Designing a minibinder for a lipocalin-like protein from Cytophagales

A phenylalanine lies on a strand of our target, with its backbone open to pairing with another strand. Close by are two glutamates and a helical stretch that carries an arginine. The target is a lipocalin-like domain-containing protein from Cytophagales, and we approach this site with a minibinder of 63 residues. Every structure here is computed, and every verdict on binding is a prediction drawn from a modelled interface, with nothing measured.

The target sequence is: MKAILQKTTRCWLPLGAALLLGTAARAQVLPGLVGQWEAYEIGFTVSETVPDSVRERLNDPQTADLNHGIAEGTAQLRVEFRADGGYRFTVMRGEEVVQNEIGSYSVSKNRLQASSPTSRNGSSFDGHQIRKLSRRVLVLAFPVGEDMPGVEEEIEYRRVK

The starting binder is: MEYHIYEDGKLVKIFYADDVTDEEIDKYLLEKGVKYYMMEVRDKNGNLVRIFNRYVLDYRKRR

A model of the two together, with the target as the first chain:
Amino acid sequence: MKAILQKTTRCWLPLGAALLLGTAARAQVLPGLVGQWEAYEIGFTVSETVPDSVRERLNDPQTADLNHGIAEGTAQLRVEFRADGGYRFTVMRGEEVVQNEIGSYSVSKNRLQASSPTSRNGSSFDGHQIRKLSRRVLVLAFPVGEDMPGVEEEIEYRRVK
Amino acid sequence: MEYHIYEDGKLVKIFYADDVTDEEIDKYLLEKGVKYYMMEVRDKNGNLVRIFNRYVLDYRKRR
């Protein structure tokens, strides 16, 4: 979520993965991914010992505000992955639609490859790793940045339909 | 697993994950006057596994 709602500087990496025109021959749609999902929780997962300076940088009020909105129902993040390889991502704050992103996706080795003509800074889902996928739960993860190795932002979604 | 709760970098409370719900955490923190916290999730060996950032939900305003 932090990369989705942060300023566009982190979205540069998804644009770099837009080499995906060459991947159309290997495009895959996971049947279990198809459907509509709503964000439930945003956190950071850690695979290394992190210094105190990194821990302090992960103390992020924007993520906390979004988690609060999700928990109390005043923020809604929904993504629909379609069987035809299209997706739609909407973010609402109260009744206001603050993001409405349409694009295309494919999956290779549990990694999303995505592009969006409606997103100025590329797809919000490009390069995300599918960490977990069951009937009810989808977990997407992506690296926070090269300066925080072993730290990923992890977004848990629950199926709506 | 253990939940280590920090307010402004100061440890406020450690919960044992098997013994507590999110609502009980929010209730405790609300009564302590905590509004914003960072939760560290640590495994039984003390290794940091996850970090969450949350504002305390006011259980008195939930229906």

The binder lays its fourth strand alongside the target, so that its V49 and I51 form backbone hydrogen bonds with target V46 and with that phenylalanine, F44. Binder R50 and R54 form salt bridges with target E154 and E41, respectively. Meanwhile, binder N53 and Y55, along with side chains from the third strand, face the helical stretch. Each mutant is made from the running best and compared with it, beginning with this design.

1. We begin with R42Q in the binder's third strand and R54V in its fourth, and the mutant is less likely to bind, by the model. Binder R42 sits near target R55, a like charge, while binder R54 pairs with target E41, so the edits remove a possible repulsion and an attraction together. The mutant cannot be placed reliably on the target, and we cannot tell which edit costs more. We keep the starting design.

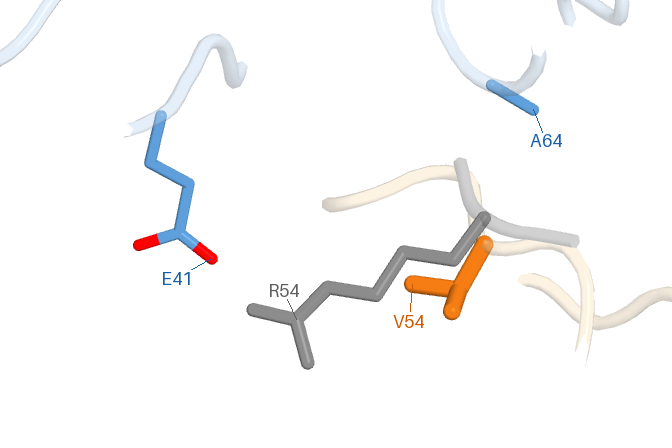
Binder edit R54V is shown with target E41 and A64, the old side chain in gray, the new one in orange and the target's residues in blue. The close-ups each come from a single predicted structure, whose polar contacts are dashed; a bond that most other predictions lack is treated as absent in the text.

2. L48A, in the loop before the fourth strand, and F52H, within that strand, leave the predicted chance of binding about the same. Binder L48 only grazes target V46 and V50, and the alanine settles against V50. Binder F52 rests on target E41 and G43, whereas histidine stays against E41 and adds a hydrogen bond to it. Binder Y6 and M38 also gain contact with target R55. One flat ring can apparently stand in for the other, but neither edit is carried forward.

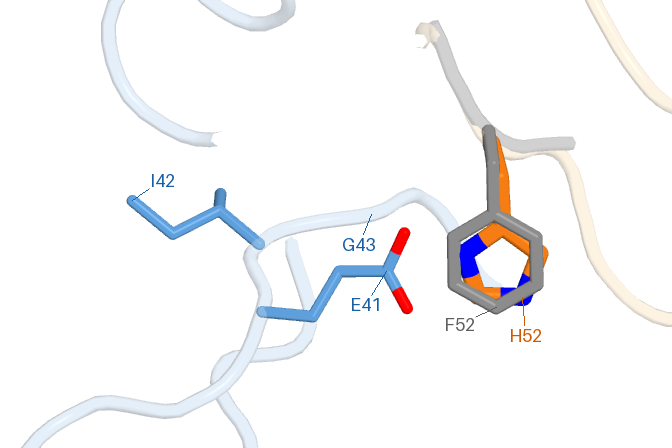
Binder edit F52H is shown with target E41, I42 and G43.

3. With N53A and R54K, both in the fourth strand, the model finds binding about as likely as before. Lysine preserves the positive charge and the salt bridge to target E41. Binder N53 hydrogen-bonds to the backbone of target L58 and D60 and lies against N59, D60 and A64, while alanine only brushes this area. The asparagine's hydrogen bonds therefore seem dispensable, at least when a small side chain takes its place. The running best is unchanged.

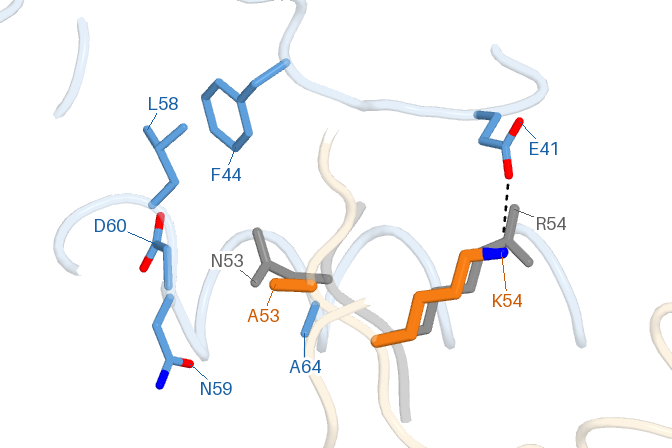
Binder edits N53A and R54K are shown with target E41, L58, N59, D60 and A64.

4. I51K in the fourth strand and L57Q in the loop after it give a mutant that is far less likely to bind, by the model. Binder I51 pairs with the backbone of target F44 and presses its side chain against target L58, while binder L57 lies on target A71 and E72. No dependable arrangement emerges for the mutant. Putting a charge into the greasy contact at position 51 is a plausible cause, though the loop edit may contribute. Both are dropped.

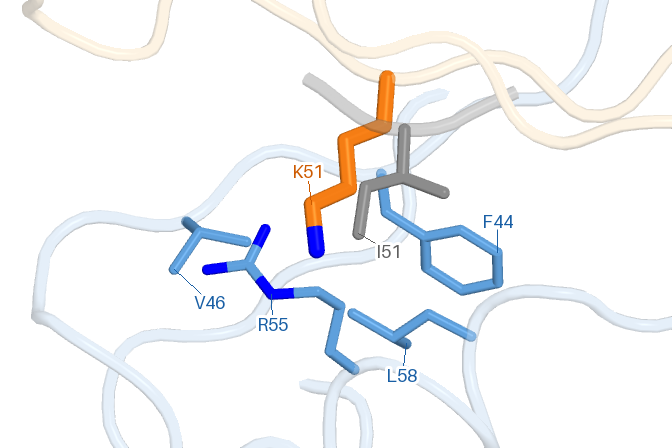
Binder edit I51K is shown with target F44, V46, R55 and L58.

5. The pair N53T and L57F makes binding less likely in the prediction. Threonine brings a branched side chain to the spot where binder N53 reaches the backbone of target L58 and D60, and phenylalanine enlarges the loop residue beside target A71 and E72. Since alanine is tolerated at position 53, poor fit seems a better explanation than lost hydrogen bonds. The new contacts are too uncertain to check this, and we stay with the starting design.

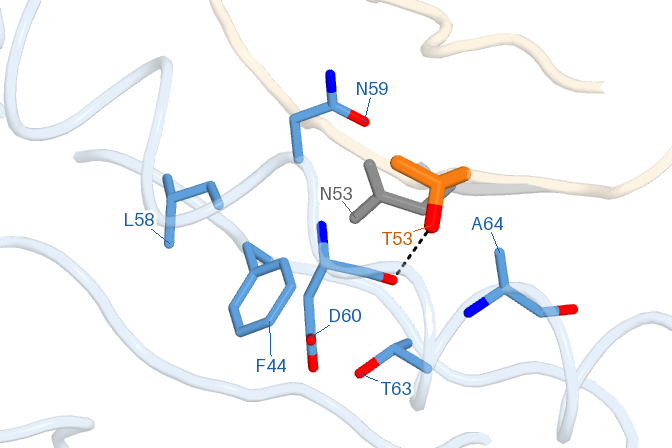
Binder edit N53T is shown with target L58, N59, D60, T63 and A64.

6. Next come R54G and L57I, and by the model this mutant is far more likely to bind. Glycine gives up the salt bridge to target E41 and only skims A64. Isoleucine lightly touches target H68 and A71, where leucine rested on A71 and E72. The gains appear elsewhere: binder R50 leaves target T45 and bridges both E41 and E154, and binder F52 trades target G43 for N67. Removing the long arginine may let its neighbours settle better, although the two edits are not tested apart. This becomes the running best.

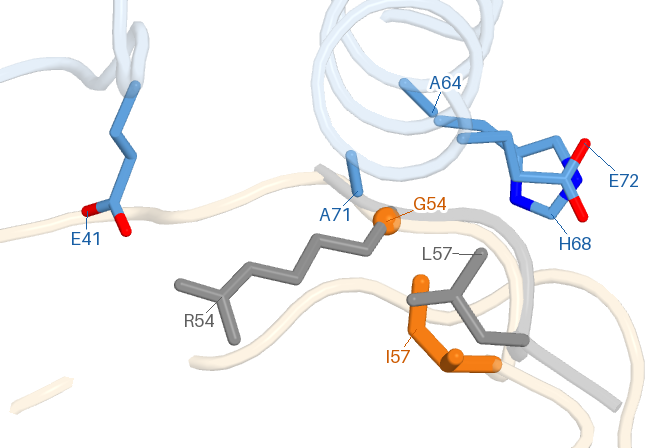
Binder edits L57I and R54G are shown with target E41, A64, H68, A71 and E72.

7. On this new background, N53Y and I57F sharply lower the modelled likelihood of binding. Binder N53 fits closely against target residues 58 to 60 and A64, whereas binder I57 hardly reaches the target. The mutant has no trustworthy placement, but a reasonable inference is that a tyrosine ring is too large for the asparagine's niche. We take neither edit.

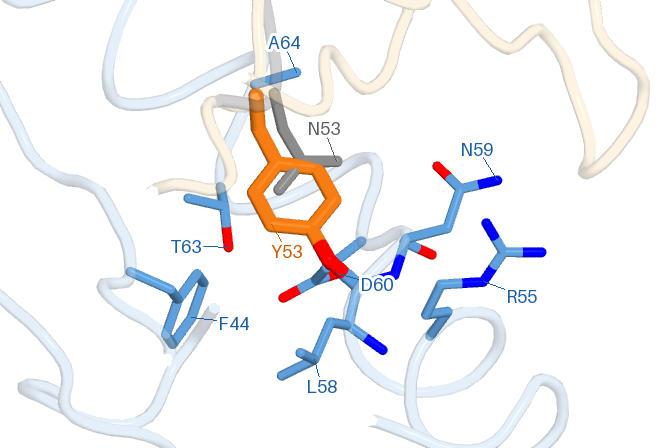
Binder edit N53Y is shown with target F44, L58, N59, D60 and A64.

8. F52V, together with R63Q at the binder's C-terminus, is predicted to make binding far less likely. Binder F52 spans target E41 and N67, and the shorter valine reaches only E41. Position 63 has no lasting contact with the target as either arginine or glutamine. That points to the loss of the ring, whose broad face can cover more surface than valine can. The running best stands.

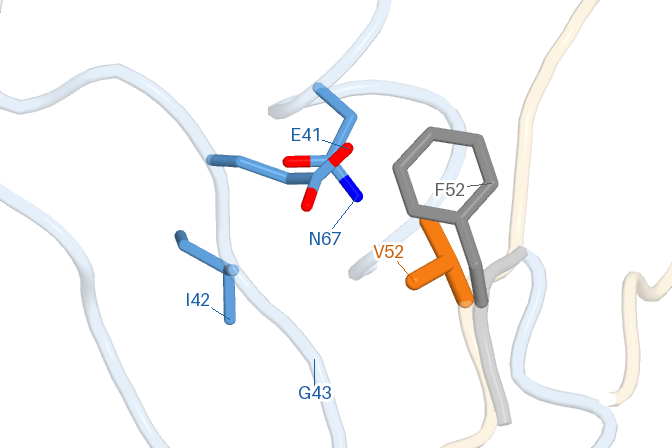
Binder edit F52V is shown with target E41, I42, G43 and N67.

9. The mutant carrying M38W in the third strand and F52R in the fourth is far less likely to bind, by the model. Binder M38 lies against target N59, and tryptophan is much bulkier and stiffer. Arginine at position 52 might seem a natural partner for target E41, but it replaces the ring and adds a positive charge near binder R50. Either edit could be responsible, as the prediction settles on no clear complex. Both are discarded.

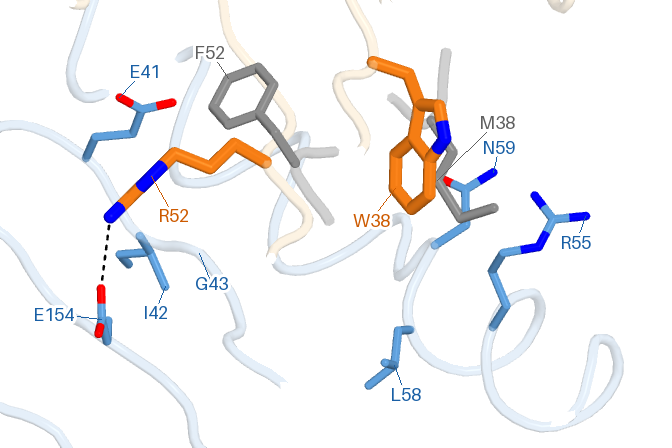
Binder edits F52R and M38W are shown with target E41, R55, L58, N59 and E154.

10. When I51S joins N53M in the fourth strand, the computed chance of binding falls steeply. In the running best, binder I51 makes hydrophobic contact with target F44 and L58, which a small polar serine is poorly suited to replace. Methionine puts a longer chain where binder N53 meets the target backbone. Lost packing and crowding are both plausible, with no reliable structure to decide between them. We keep the running best.

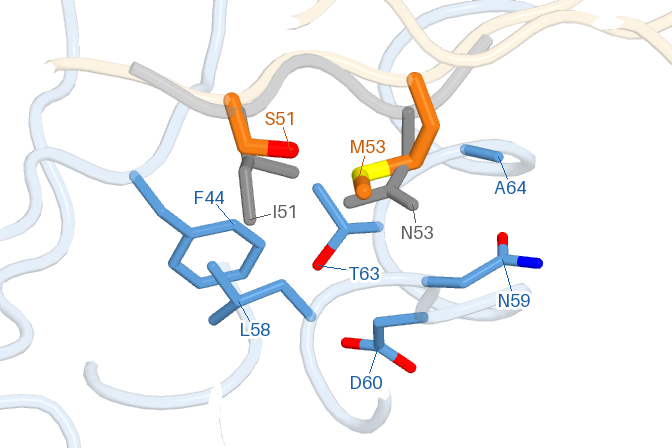
Binder edits N53M and I51S are shown with target F44, L58, N59, D60 and A64.

11. Here D26K, in the binder's first helix, accompanies N53Y, and the model judges binding far less likely. Binder D26 makes no consistent contact with the target, while N53 is closely surrounded by it. The mutant's own contacts remain unresolved. Tyrosine at position 53 has now fared badly with two different partners, which strengthens the suspicion that it does not fit. Neither edit is kept.

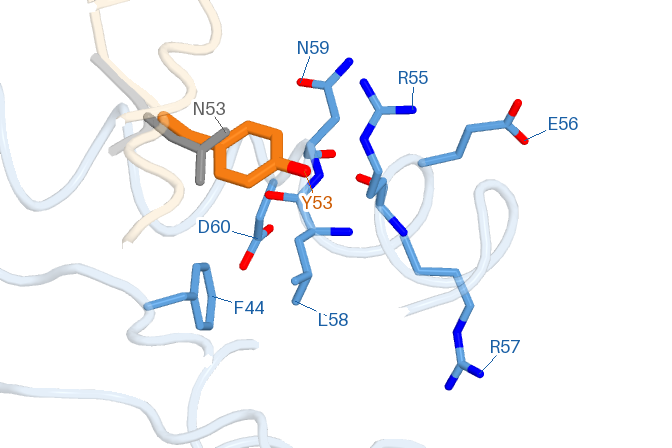
Binder edit N53Y is shown with target R55, L58, N59 and D60, with the mutant laid onto the earlier design's pose.

12. Y36E in the third strand and Y55F in the fourth make little difference to the predicted likelihood of binding. Binder Y36 hydrogen-bonds to target N59 and the backbone of D60 and leans on P61 and A64, whereas glutamate just grazes the last two. Phenylalanine at binder position 55 keeps the contacts with target A64, D65 and H68, suggesting that the ring matters more than its hydroxyl. Binder N53 also picks up target T63. The running best stays as it is.

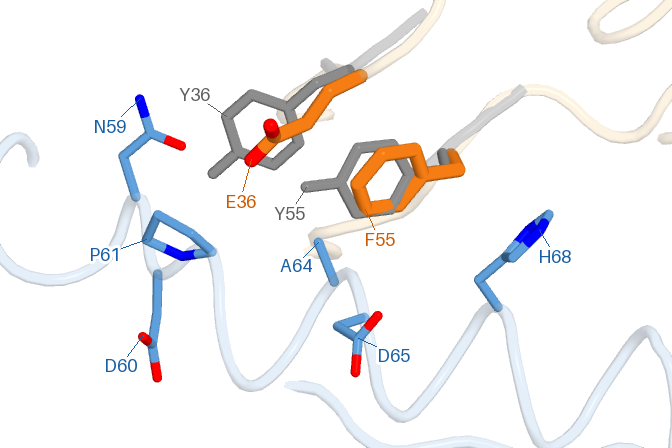
Binder edits Y55F and Y36E are shown with target N59, P61, A64, D65 and H68.

13. With R50N and F52M in the fourth strand, binding is far less likely, by the model. Asparagine is short and neutral, so it cannot reproduce the salt bridges from binder R50 to target E41 and E154. Methionine remains hydrophobic but lacks the flat face that binder F52 offers target E41 and N67. Both losses may count, though the mutant yields no convincing complex to inspect. We set it aside.

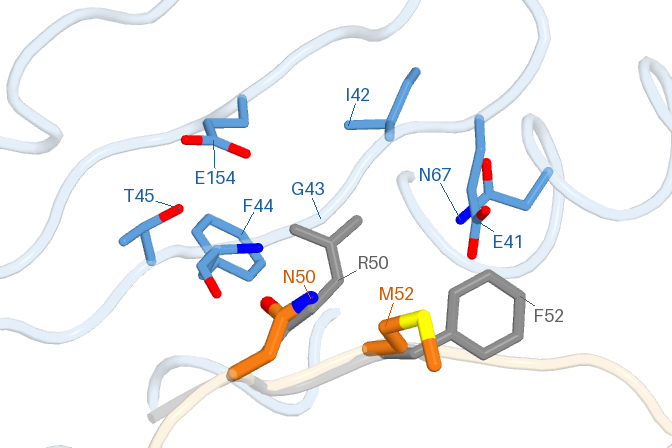
Binder edits R50N and F52M are shown with target E41, T45, N67 and E154.

14. At the same positions, R50Q and F52Y leave the design much less likely to bind in the prediction. Tyrosine retains the contacts with target E41 and N67. Glutamine, however, rests on target T45 and forms neither salt bridge. The lost charge pairing is the more visible explanation, although a cost from tyrosine's added hydroxyl cannot be excluded. These edits are not carried forward.

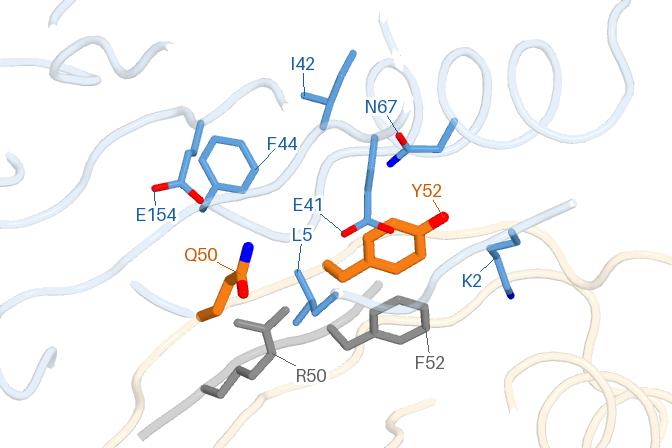
Binder edits R50Q and F52Y are shown with target E41, F44, N67 and E154.

15. E40L in the third strand and V49S in the fourth reduce the modelled chance of binding. Leucine still touches target R55 but cannot form the salt bridge that binder E40 makes with it. Serine keeps the backbone hydrogen bond to target V46, although it generally favors strands less than valine does. Binder I51 also shifts its packing from target F44 to R55. The lost charge pair or the altered strand packing could explain the result, and we retain the running best.

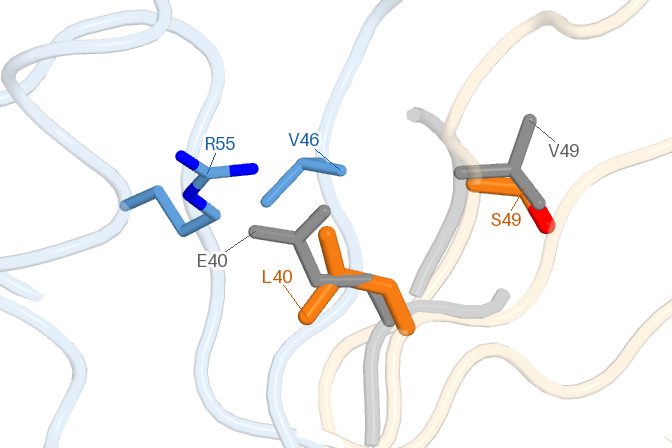
Binder edits V49S and E40L are shown with target V46 and R55.

16. K27E in the first helix and Y36R in the third strand produce a mutant that is more likely to bind, by the model. Arginine keeps a hydrogen bond to target N59 and lies along P61 and A64, as suits a long chain with a polar tip, though tyrosine's bond to the D60 backbone goes. Binder N53 gains target T63, but it also does so in mutant 12 without benefit. Position 27 has no persistent target contact before or after. The contacts do not clearly explain the gain, and both edits enter the running best.

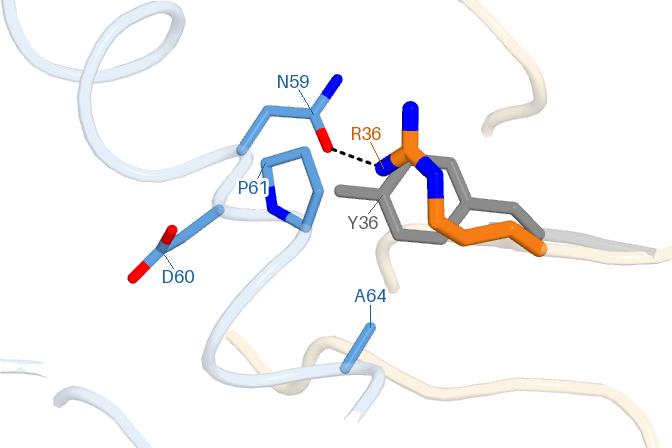
Binder edit Y36R is shown with target N59, D60, P61 and A64.

17. After G54E and Y55R in the fourth strand, the model rates binding far less likely. The binder shifts on the target. Its new glutamate lies against target A64, N67 and H68 and hydrogen-bonds to H68, while its new arginine leaves the tyrosine's patch to pair with target E41. Binder R36 loses target N59, P61 and A64 and moves to H68. Attractive new contacts thus seem to come at the expense of a better overall arrangement. We drop both edits.

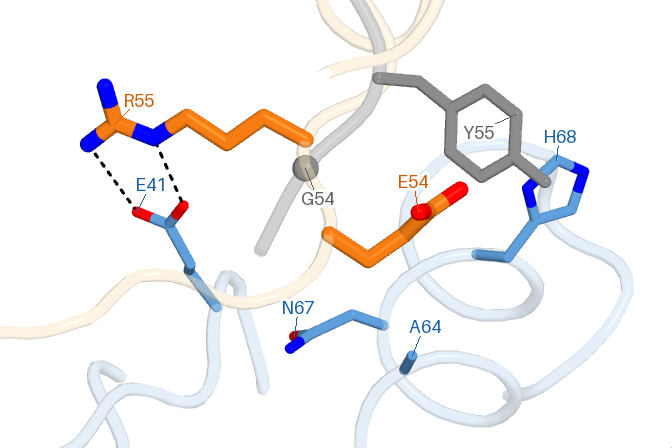
Binder edits Y55R and G54E are shown with target E41, A64, N67 and H68, with the old binder laid onto the new pose.

18. E40S in the third strand and R50Y in the fourth leave the design about equally likely to bind, by the model. Serine scarcely reaches target R55, but binder Y6, M38 and I51 close in around that arginine. Tyrosine gives up the salt bridges of binder R50, hydrogen-bonds to target E41 and lies across G43, F44 and T45. Added packing appears to make up for the lost charge pairs. The running best is unchanged.

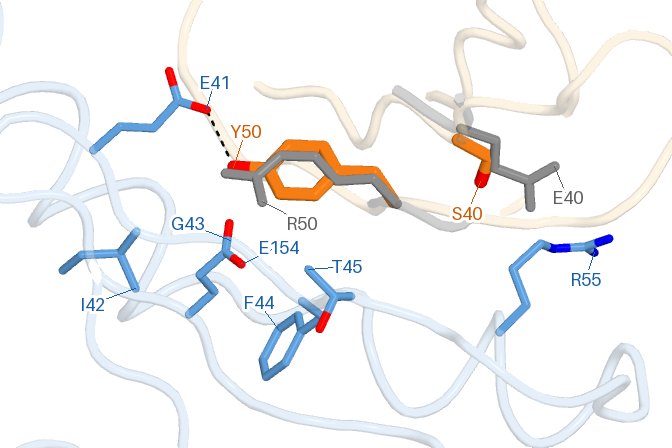
Binder edits R50Y and E40S are shown with target E41, G43, F44, T45, R55 and E154.

The best design overall is mutant 16, which carries K27E, Y36R, R54G and L57I. By the model it is far more likely to bind than the starting design, and its interface is predicted with confidence.

Its sequence is: MEYHIYEDGKLVKIFYADDVTDEEIDEYLLEKGVKRYMMEVRDKNGNLVRIFNGYVIDYRKRR

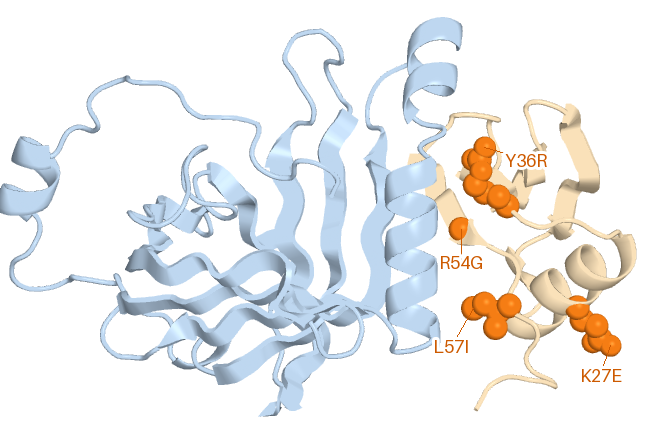
The whole final complex is shown with the target in pale blue, the binder in pale orange and the side chains that differ from the start as orange spheres.

So what does this target want? The predictions favor a binder strand that pairs with target F44 and V46 through positions 49 and 51, with a hydrophobic side chain such as isoleucine at 51 to cover target F44 and L58. At binder position 50 they favor arginine bridging target E41 and E154, though a broadly packed tyrosine can serve. At binder 52 they favor a flat ring, with phenylalanine retained and histidine tolerated on the starting background. Binder 53 appears to need asparagine or something as small as alanine, and glycine at 54 does well in company with isoleucine at 57.

Along the helical stretch, the predictions favor an aromatic ring at binder position 55 over target A64, D65 and H68. Arginine at binder 36 does well when paired with glutamate at 27, and target R55 is best met by binder E40 or by packing from several residues. The edits to avoid, bearing in mind that each is tested with a partner, are charged or small polar residues at binder 51, neutral amides at 50, loss of the ring at 52, bulky or branched residues at 53, and the glutamate and arginine pair at 54 and 55 that moves the binder out of its favored position.